# Binding a bacterial RelE/ParE family toxin

The site on this type II toxin-antitoxin system toxin poses a problem of mixed chemistry. Nonpolar side chains from a strand and neighbouring helices lie among lysines and arginines, so a binder must cover greasy surface while accommodating charges and exposed backbone. All structures and outcomes here are computed, not measured in an assay.

Target sequence: MAYRIQFTRDGLKDAKALPRNVKNSLARELKAILARNPTSSSEALREPLAGWRTFHWGKYRVVFKLYDDLQIIAVAGIGKHSSHAIQDIYKRLEELAKTGRLAEKIVAALRGFSESEK

Starting 94-residue minibinder: QEEEEEEEVSPEFIERNRRALRNAYRNGGVDEFFFAFSQRNFLVTSPKGRKARMNVLLEVLRELKIELSEDHIRYLTEGMDGEEAEELRRALLQ

Co-folded model of the target and the binder:
Amino acid sequence: MAYRIQFTRDGLKDAKALPRNVKNSLARELKAILARNPTSSSEALREPLAGWRTFHWGKYRVVFKLYDDLQIIAVAGIGKHSSHAIQDIYKRLEELAKTGRLAEKIVAALRGFSESEK
Amino acid sequence: QEEEEEEEVSPEFIERNRRALRNAYRNGGVDEFFFAFSQRNFLVTSPKGRKARMNVLLEVLRELKIELSEDHIRYLTEGMDGEEAEELRRALLQ
Repeated sequence: MAYRIQFTRDGLKDAKALPRNVKNSLARELKAILARNPTSSSEALREPLAGWRTFHWGKYRVVFKLYDDLQIIAVAGIGKHSSHAIQDIYKRLEELAKTGRLAEKIVAALRGFSESEK
Repeated sequence: QEEEEEEEVSPEFIERNRRALRNAYRNGGVDEFFFAFSQRNFLVTSPKGRKARMNVLLEVLRELKIELSEDHIRYLTEGMDGEEAEELRRALLQ
């Protein structure tokens, strides 16, 4: 069974900023590959982002957290590999962890999934 | 592909989307409503699915009597192609 994909607000902002054709292709790739094989199709990040994973798709990286118990993928950022964008995503996640707001952002992403279930 | 498109317009999928939008508004107002729509809309990739999503959006906006600001309309249309965005904008201004 495929995992359900959810976004943090920052992750969705990154997704909406992509060129239109890239958005459609990425959405298909996330559903076809990442959602079906999240661990085997991605790489674990190291400290200070231990617990996060990255999915490589062309020149883009999709940064996400995996919730196996809920079968949810929480996408927190999308950026080009060779740019300031990906480093900004890592800094954003580190800052949220330091302030304790990371859990709040993830819970917000998960809320819609729980309420749409039976 | 064809299987995915059929699911994106199924009555069950549409009703689930309708419930999700209602629940988002109840829990977090207009802000949560648009977040819920936008993230699910990103994942709907077929043309028929996107049209069905647009119709659900309009139905729920009317049902809940949600008043839109220009900022809300800009948020909803951000990233849409020009034809899709223009269609939505026309429907919202009626």

Every edit is in the binder. Each design is compared with the template, the best design so far, and edits made together share one outcome.

## Phe35→Tyr + Leu57→Phe

How would you characterise the predicted binding outcome?

Result: Impaired binding is predicted. In the binder's third helix, Phe35 lies against target Thr8, Arg9 and Leu12. Tyrosine keeps these contacts and hydrogen-bonds to the target's Phe7 backbone, but binder Glu78 loses its salt bridge to target Lys16. Position 57 has no steady target contact either way, so the cause is uncertain.

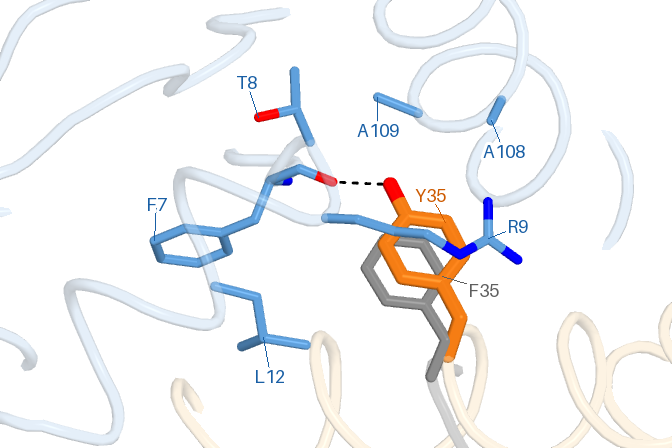
Phe35→Tyr beside target Phe7, Thr8, Arg9 and Leu12, with the old side chain gray, the new one orange and target residues blue. Each close-up shows one of several predicted models, with close polar atoms joined by dashes; the text follows the consensus of the predictions, so the two can differ.

## Glu4→Asp + Asn23→Gln + Phe42→Tyr

How do these edits alter the modelled interaction?

Result: The modelled interaction is greatly diminished, with no reliable pose. In the template, Glu4 pairs with target Lys31, Asn23 hydrogen-bonds to the target's Glu115 backbone, and Phe42 nestles among target Phe7, Ala15, Lys23 and Ala27. A hydroxyl may suit that largely nonpolar pocket poorly.

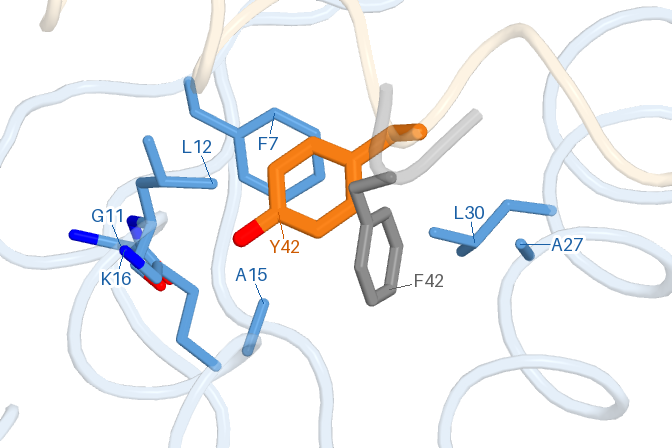
Phe42→Tyr overlaid on the template's pose, near target Phe7, Ala15 and Ala27.

## Phe35→Leu + Gln39→Met + Leu43→Ala

What is the predicted impact on the bound state?

Result: The bound state is predicted to be severely destabilised, and its geometry is unresolved. These positions line one face of the third helix. Leucine and alanine offer less surface for covering target Leu12, Ile5 and Phe7, while methionine cannot reproduce Gln39's hydrogen bond to the target's Phe7 backbone.

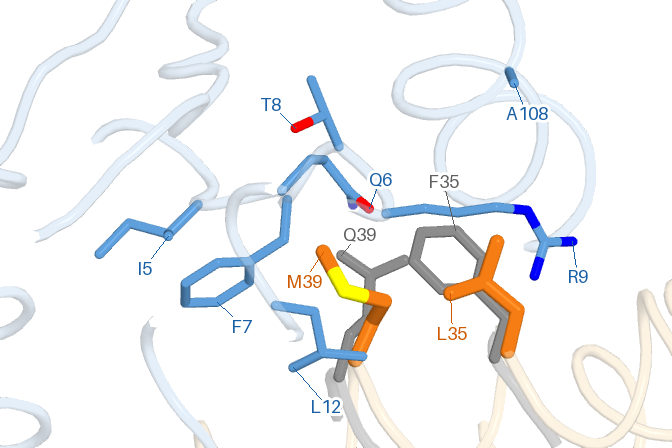
Gln39→Met + Phe35→Leu overlaid on the template's pose, near target Phe7, Arg9 and Leu12.

## Glu4→Tyr + Phe35→Ala

Would these edits be expected to help or hurt?

Result: They are expected to hurt badly, and no dependable complex emerges. Tyrosine lacks the charge that pairs binder Glu4 with target Lys31, and alanine probably leaves target Thr8, Arg9 and Leu12 poorly covered.

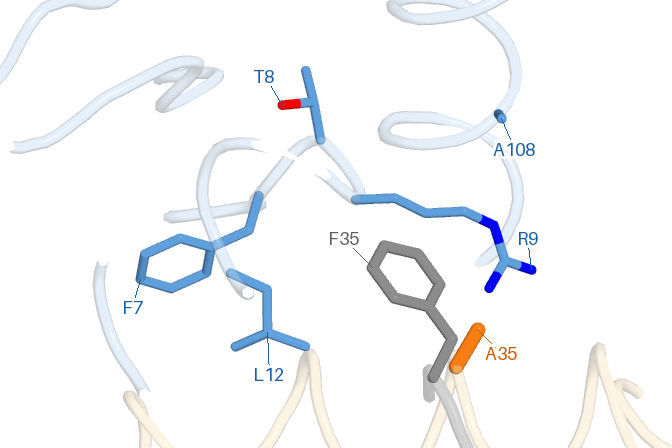
Phe35→Ala overlaid on the template's pose, near target Thr8, Arg9 and Leu12.

## Glu4→Asn + Leu43→Ile

What does this pair do to predicted binding?

Result: It weakens predicted binding. Neutral Asn4 only grazes target Lys31, forfeiting the salt bridge. Ile43 keeps leucine's contact with target Ile5 and its backbone hydrogen bond to target Lys31, but loses target Phe7, perhaps because it branches nearer the backbone.

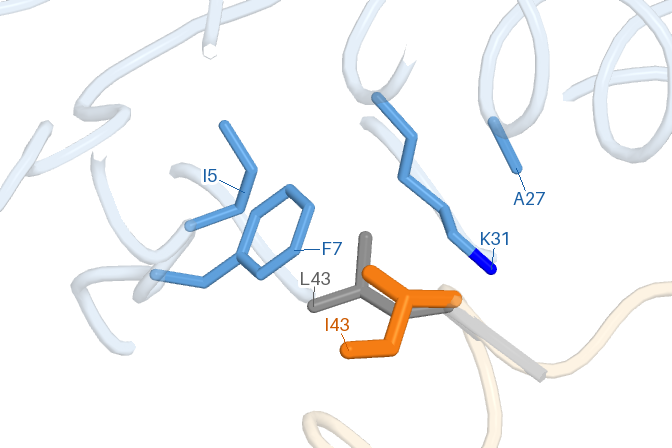
Leu43→Ile near target Ile5, Phe7, Ala27 and Lys31.

## Asp31→His + Asp81→Ser

How would you characterise the predicted binding outcome?

Result: Greatly impaired binding is predicted, without a trustworthy pose. In the template, Asp31 merely brushes target Arg9, and loop residue Asp81 rests against target Arg20. These modest contacts hardly explain the loss, though removing acids near arginines may reduce electrostatic attraction.

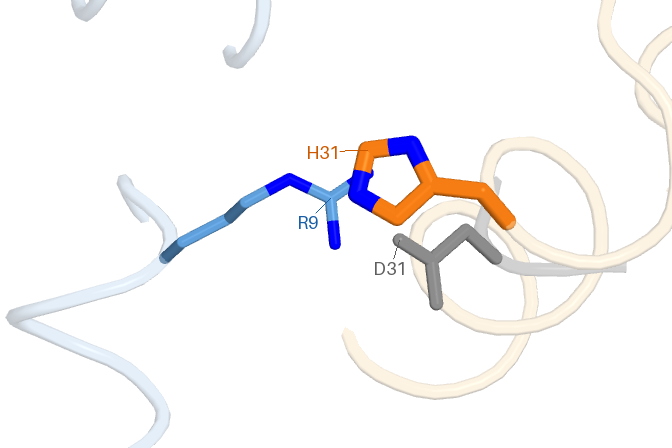
Asp31→His overlaid on the template's pose, near target Arg9.

## Phe34→Val + Glu59→Ser

How do these edits alter the modelled interaction?

Result: The modelled interaction is enhanced, and this design becomes the template. Neither position, in the third and fourth helices respectively, steadily touches the target before or after. Contacts do not explain the gain; an effect on the binder's own packing is possible.

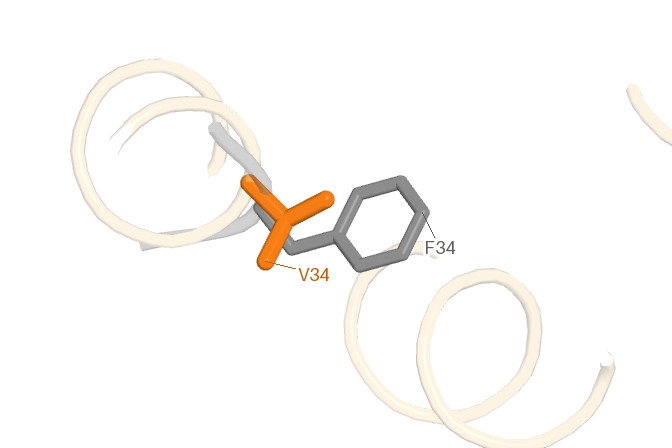
Phe34→Val, with no target residue close enough to draw.

## Leu43→His + Gly82→Asn

What is the predicted impact on the bound state?

Result: The bound state is predicted to be strongly destabilised. His43 hydrogen-bonds to the target's Ile5 backbone but gives up target Phe7 and Lys31, suggesting that a polar ring fits this patch poorly. Binder Glu4 and Glu8 lose their salt bridges to target Lys31, and Asn82 loses glycine's faint contact with target Arg20.

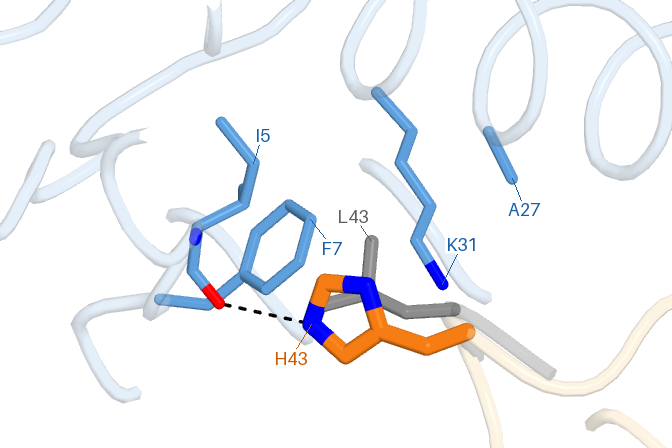
Leu43→His near target Ile5, Phe7 and Lys31.

## Asp31→Glu + Phe35→Trp + Tyr75→Phe

Would these edits be expected to help or hurt?

Result: They are expected to hurt considerably. Trp35 still meets target Arg9 and Leu12 but loses Thr8, so the larger ring may sit awkwardly. Glu31 remains marginal to target Arg9, while Phe75 retains the backbone hydrogen bond to target Lys16 and adds packing there.

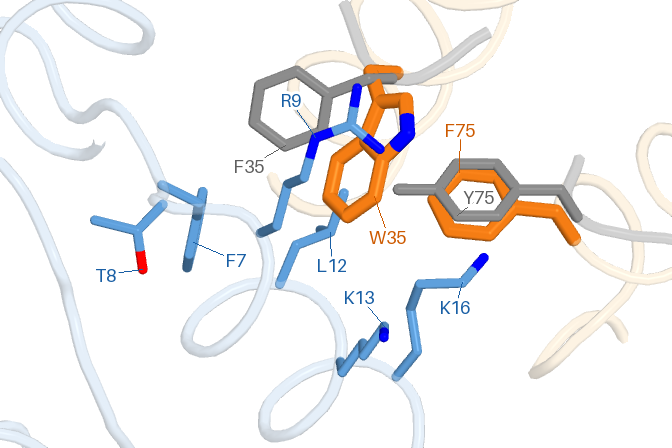
Phe35→Trp + Tyr75→Phe near target Thr8, Arg9, Leu12 and Lys16.

## Phe42→Leu + Glu78→Gly

What does this pair do to predicted binding?

Result: It sharply weakens predicted binding, leaving the binder's placement uncertain. Leucine may fill the pocket beside target Phe7 less well than a flat ring, and glycine removes the loop's acid near target Lys16.

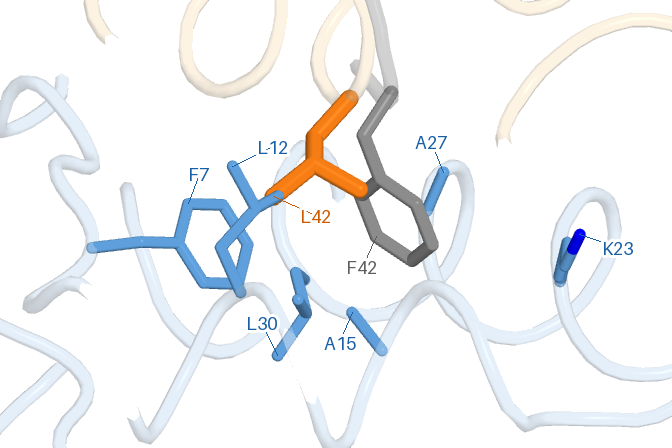
Phe42→Leu overlaid on the template's pose, near target Phe7, Ala15 and Ala27.

## Arg19→Tyr + Gln39→Ile

How would you characterise the predicted binding outcome?

Result: Impaired binding is predicted. Ile39 still touches target Phe7 and Leu12 but cannot hydrogen-bond to the strand's backbone. In the second helix, Tyr19 trades arginine's hydrogen bond to the target's Lys118 backbone for contact with target Ser116. Either lost bond could matter.

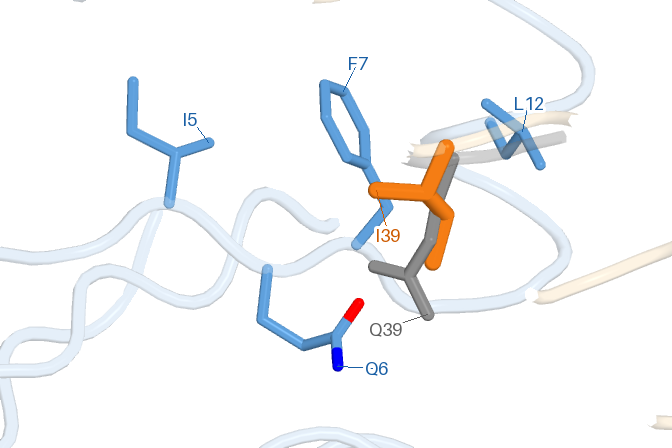
Gln39→Ile near target Phe7 and Leu12.

## Asn23→Asp + Arg26→Lys

How do these edits alter the modelled interaction?

Result: They leave the modelled interaction essentially unaltered, and the template stays. Asp23 loses asparagine's hydrogen bond to the target's Glu115 backbone and just skims target Phe113, suggesting that the bond is dispensable. Position 26 has no lasting target contact either way.

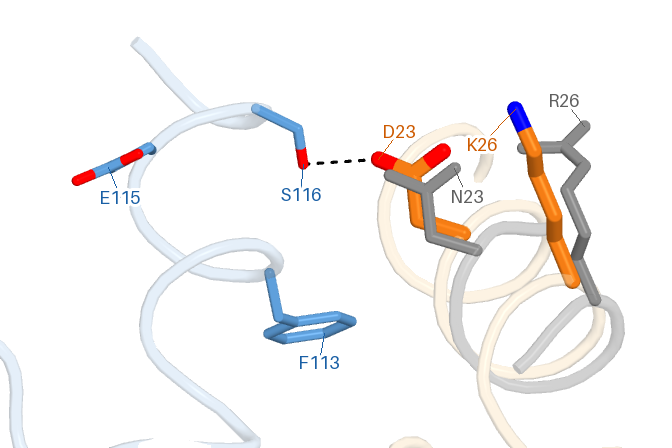
Asn23→Asp + Arg26→Lys near target Phe113, Glu115 and Ser116.

## Asn41→Met + Leu43→Phe + Glu67→Thr

What is the predicted impact on the bound state?

Result: The bound state is predicted to be stabilised, and these edits join the template. Phe43 keeps target Ile5 and Phe7 and extends across target Ala27, Leu30 and Lys31, bridging strand and helix. That broader nonpolar contact is a plausible cause, though Met41 and Thr67, without steady target contacts, could contribute indirectly.

Binder Ser38 also gains a hydrogen bond to target Lys16. The hydrogen bond and salt bridges to target Lys31 disappear, and binder Glu4 now pairs with target Arg28.

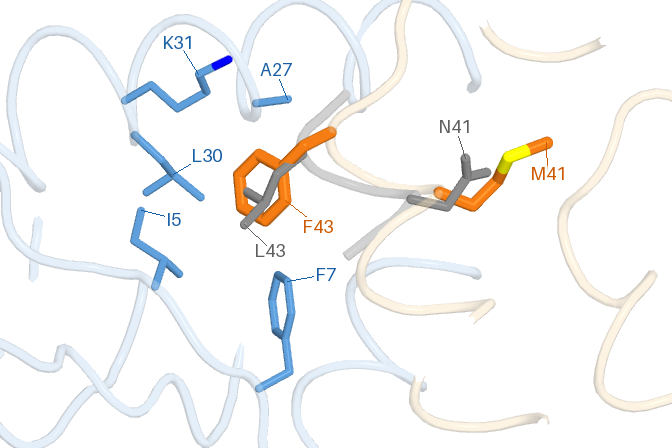
Leu43→Phe + Asn41→Met near target Ile5, Phe7, Ala27, Leu30 and Lys31.

## Glu4→Asp + Ser38→Asn + Gln39→Tyr

Would these edits be expected to help or hurt?

Result: They are expected to hurt. Asp4 retains the salt bridge to target Arg28. Asn38 adds contact with target Leu12, and Tyr39 with target Gln6 and Phe113, but their predecessors' hydrogen bonds to target Lys16 and the Phe7 backbone vanish. Extra packing apparently does not compensate.

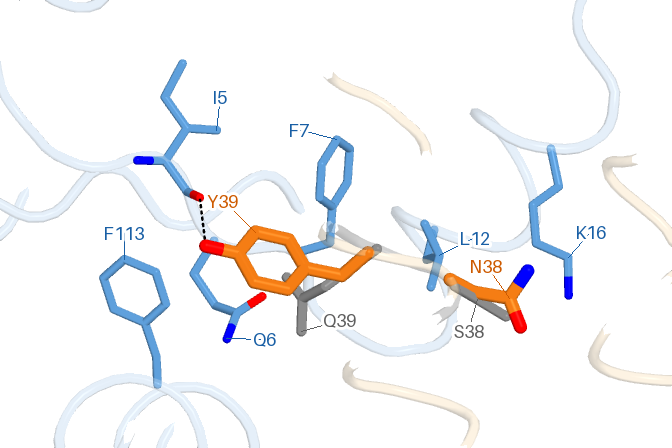
Gln39→Tyr + Ser38→Asn near target Gln6, Phe7, Leu12, Lys16 and Phe113.

## Phe42→Tyr + Glu78→Tyr + Asp81→Tyr

What do these edits do to predicted binding?

Result: They greatly weaken predicted binding, and no credible arrangement is found. Tyr42 again brings a hydroxyl to a pocket that now includes target Leu26. The loop acids only lightly touch target Lys16 and Arg20, but their charge may still matter.

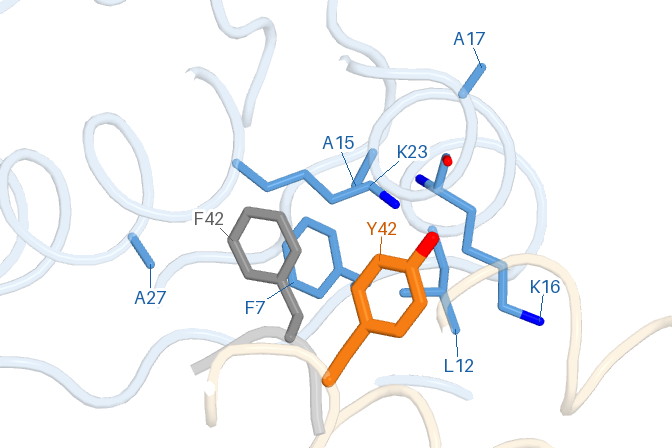
Phe42→Tyr overlaid on the template's pose, near target Phe7, Ala15, Lys23 and Ala27.

## Phe35→Leu + Phe42→Met + Asp81→Glu

How would you characterise the predicted binding outcome?

Result: Severely impaired binding is predicted, with the pose in doubt. Glu81 preserves the charge near target Arg20, so suspicion falls on the lost rings around target Leu12 and Phe7. Their replacements are hydrophobic too, suggesting that shape matters.

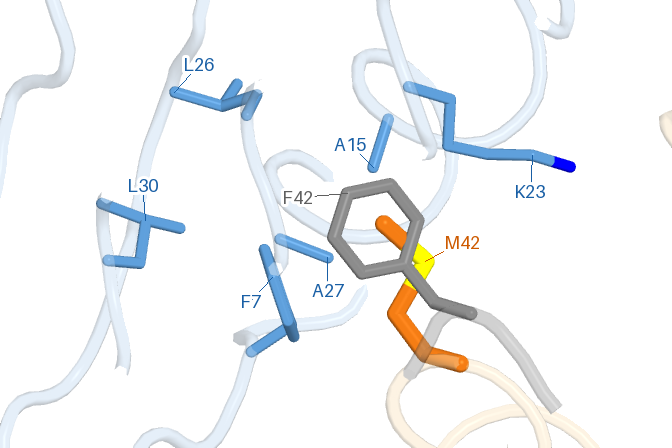
Phe42→Met near target Phe7, Ala15, Leu26 and Ala27.

## Glu32→Gln + Glu78→Asp

How do these edits alter the modelled interaction?

Result: The modelled interaction is about the same, and the template stays. Gln32 replaces a salt bridge to target Arg9 with a hydrogen bond, while Asp78 makes firmer contact with target Lys16. A neutral polar partner for that arginine seems tolerable.

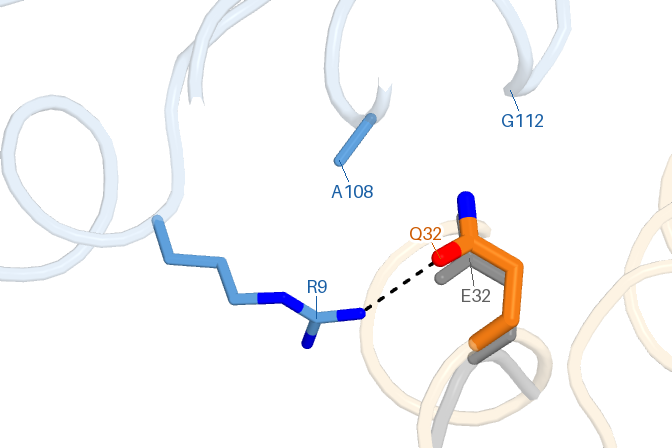
Glu32→Gln near target Arg9, Ala108 and Gly112.

## Gln39→Glu + Phe42→Arg

What is the predicted impact on the bound state?

Result: The bound state is predicted to be heavily destabilised, with no well-defined pose. Both edits put charge beside target Phe7, where burying it is probably costly. Glutamate also lacks glutamine's ability to donate a hydrogen bond.

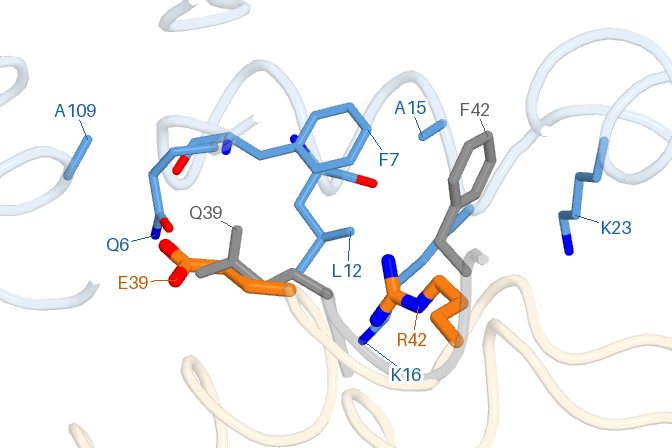
Phe42→Arg + Gln39→Glu overlaid on the template's pose, near target Phe7, Leu12, Ala15 and Lys23.

## Phe35→Trp + Phe42→Leu

Would these edits be expected to help or hurt?

Result: They are expected to hurt substantially. Trp35 gains target Ala109 and a hydrogen bond to the target's Phe7 backbone but leaves Leu12. Leu42 shifts from target Leu26 and Ala27 toward Leu12 and Lys16. Binder Phe43 loses target Ile5, and binder Glu4 its salt bridge, suggesting a wider disturbance of the fit.

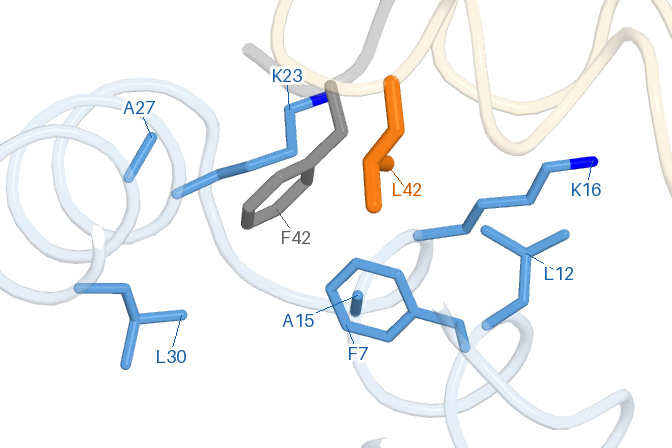
Phe42→Leu near target Phe7, Leu12, Ala15, Lys16 and Lys23.

## What this target wants from a binder

The best design carries Phe34→Val + Asn41→Met + Leu43→Phe + Glu59→Ser + Glu67→Thr. Its interface is confidently modelled, and its predicted binding is far better than the starting design's.

Final sequence: QEEEEEEEVSPEFIERNRRALRNAYRNGGVDEFVFAFSQRMFFVTSPKGRKARMNVLLSVLRELKITLSEDHIRYLTEGMDGEEAEELRRALLQ

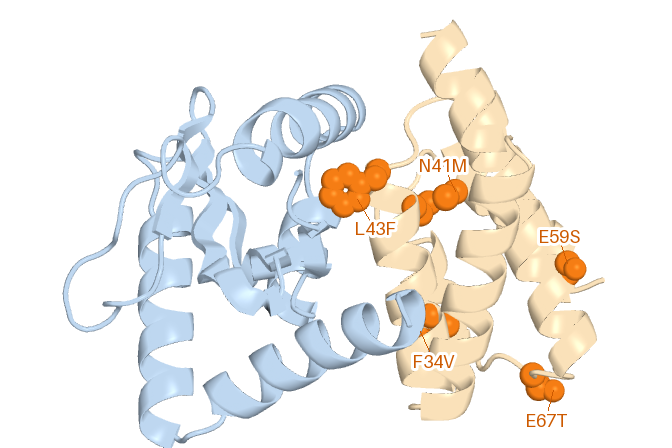
The final complex, with the target pale blue, the binder pale orange and side chains that differ from the start as orange spheres.

The predictions favor an interface carried by the binder's third helix. Phe35 covers target Thr8, Arg9 and Leu12, Phe42 sits between target Phe7 and the neighbouring helices, and Phe43 spans target Ile5 to Leu30. Among these rings, Gln39 supplies a neutral hydrogen-bonding group for the target's strand backbone.

Around that core, the predictions favor polar partners for basic residues: binder Glu4 for target Arg28, Ser38 for target Lys16, and Glu32 or Gln32 for target Arg9. Acids at binder positions 31 and 81 may also be worth keeping, and positions without target contacts can matter.

The predictions argue against replacing Phe35 or Phe42, even with other aromatics, against small, polar or beta-branched side chains at 43, and against trading Gln39's hydrogen bond for bulk. Because no edit appears alone, each of these preferences remains an inference.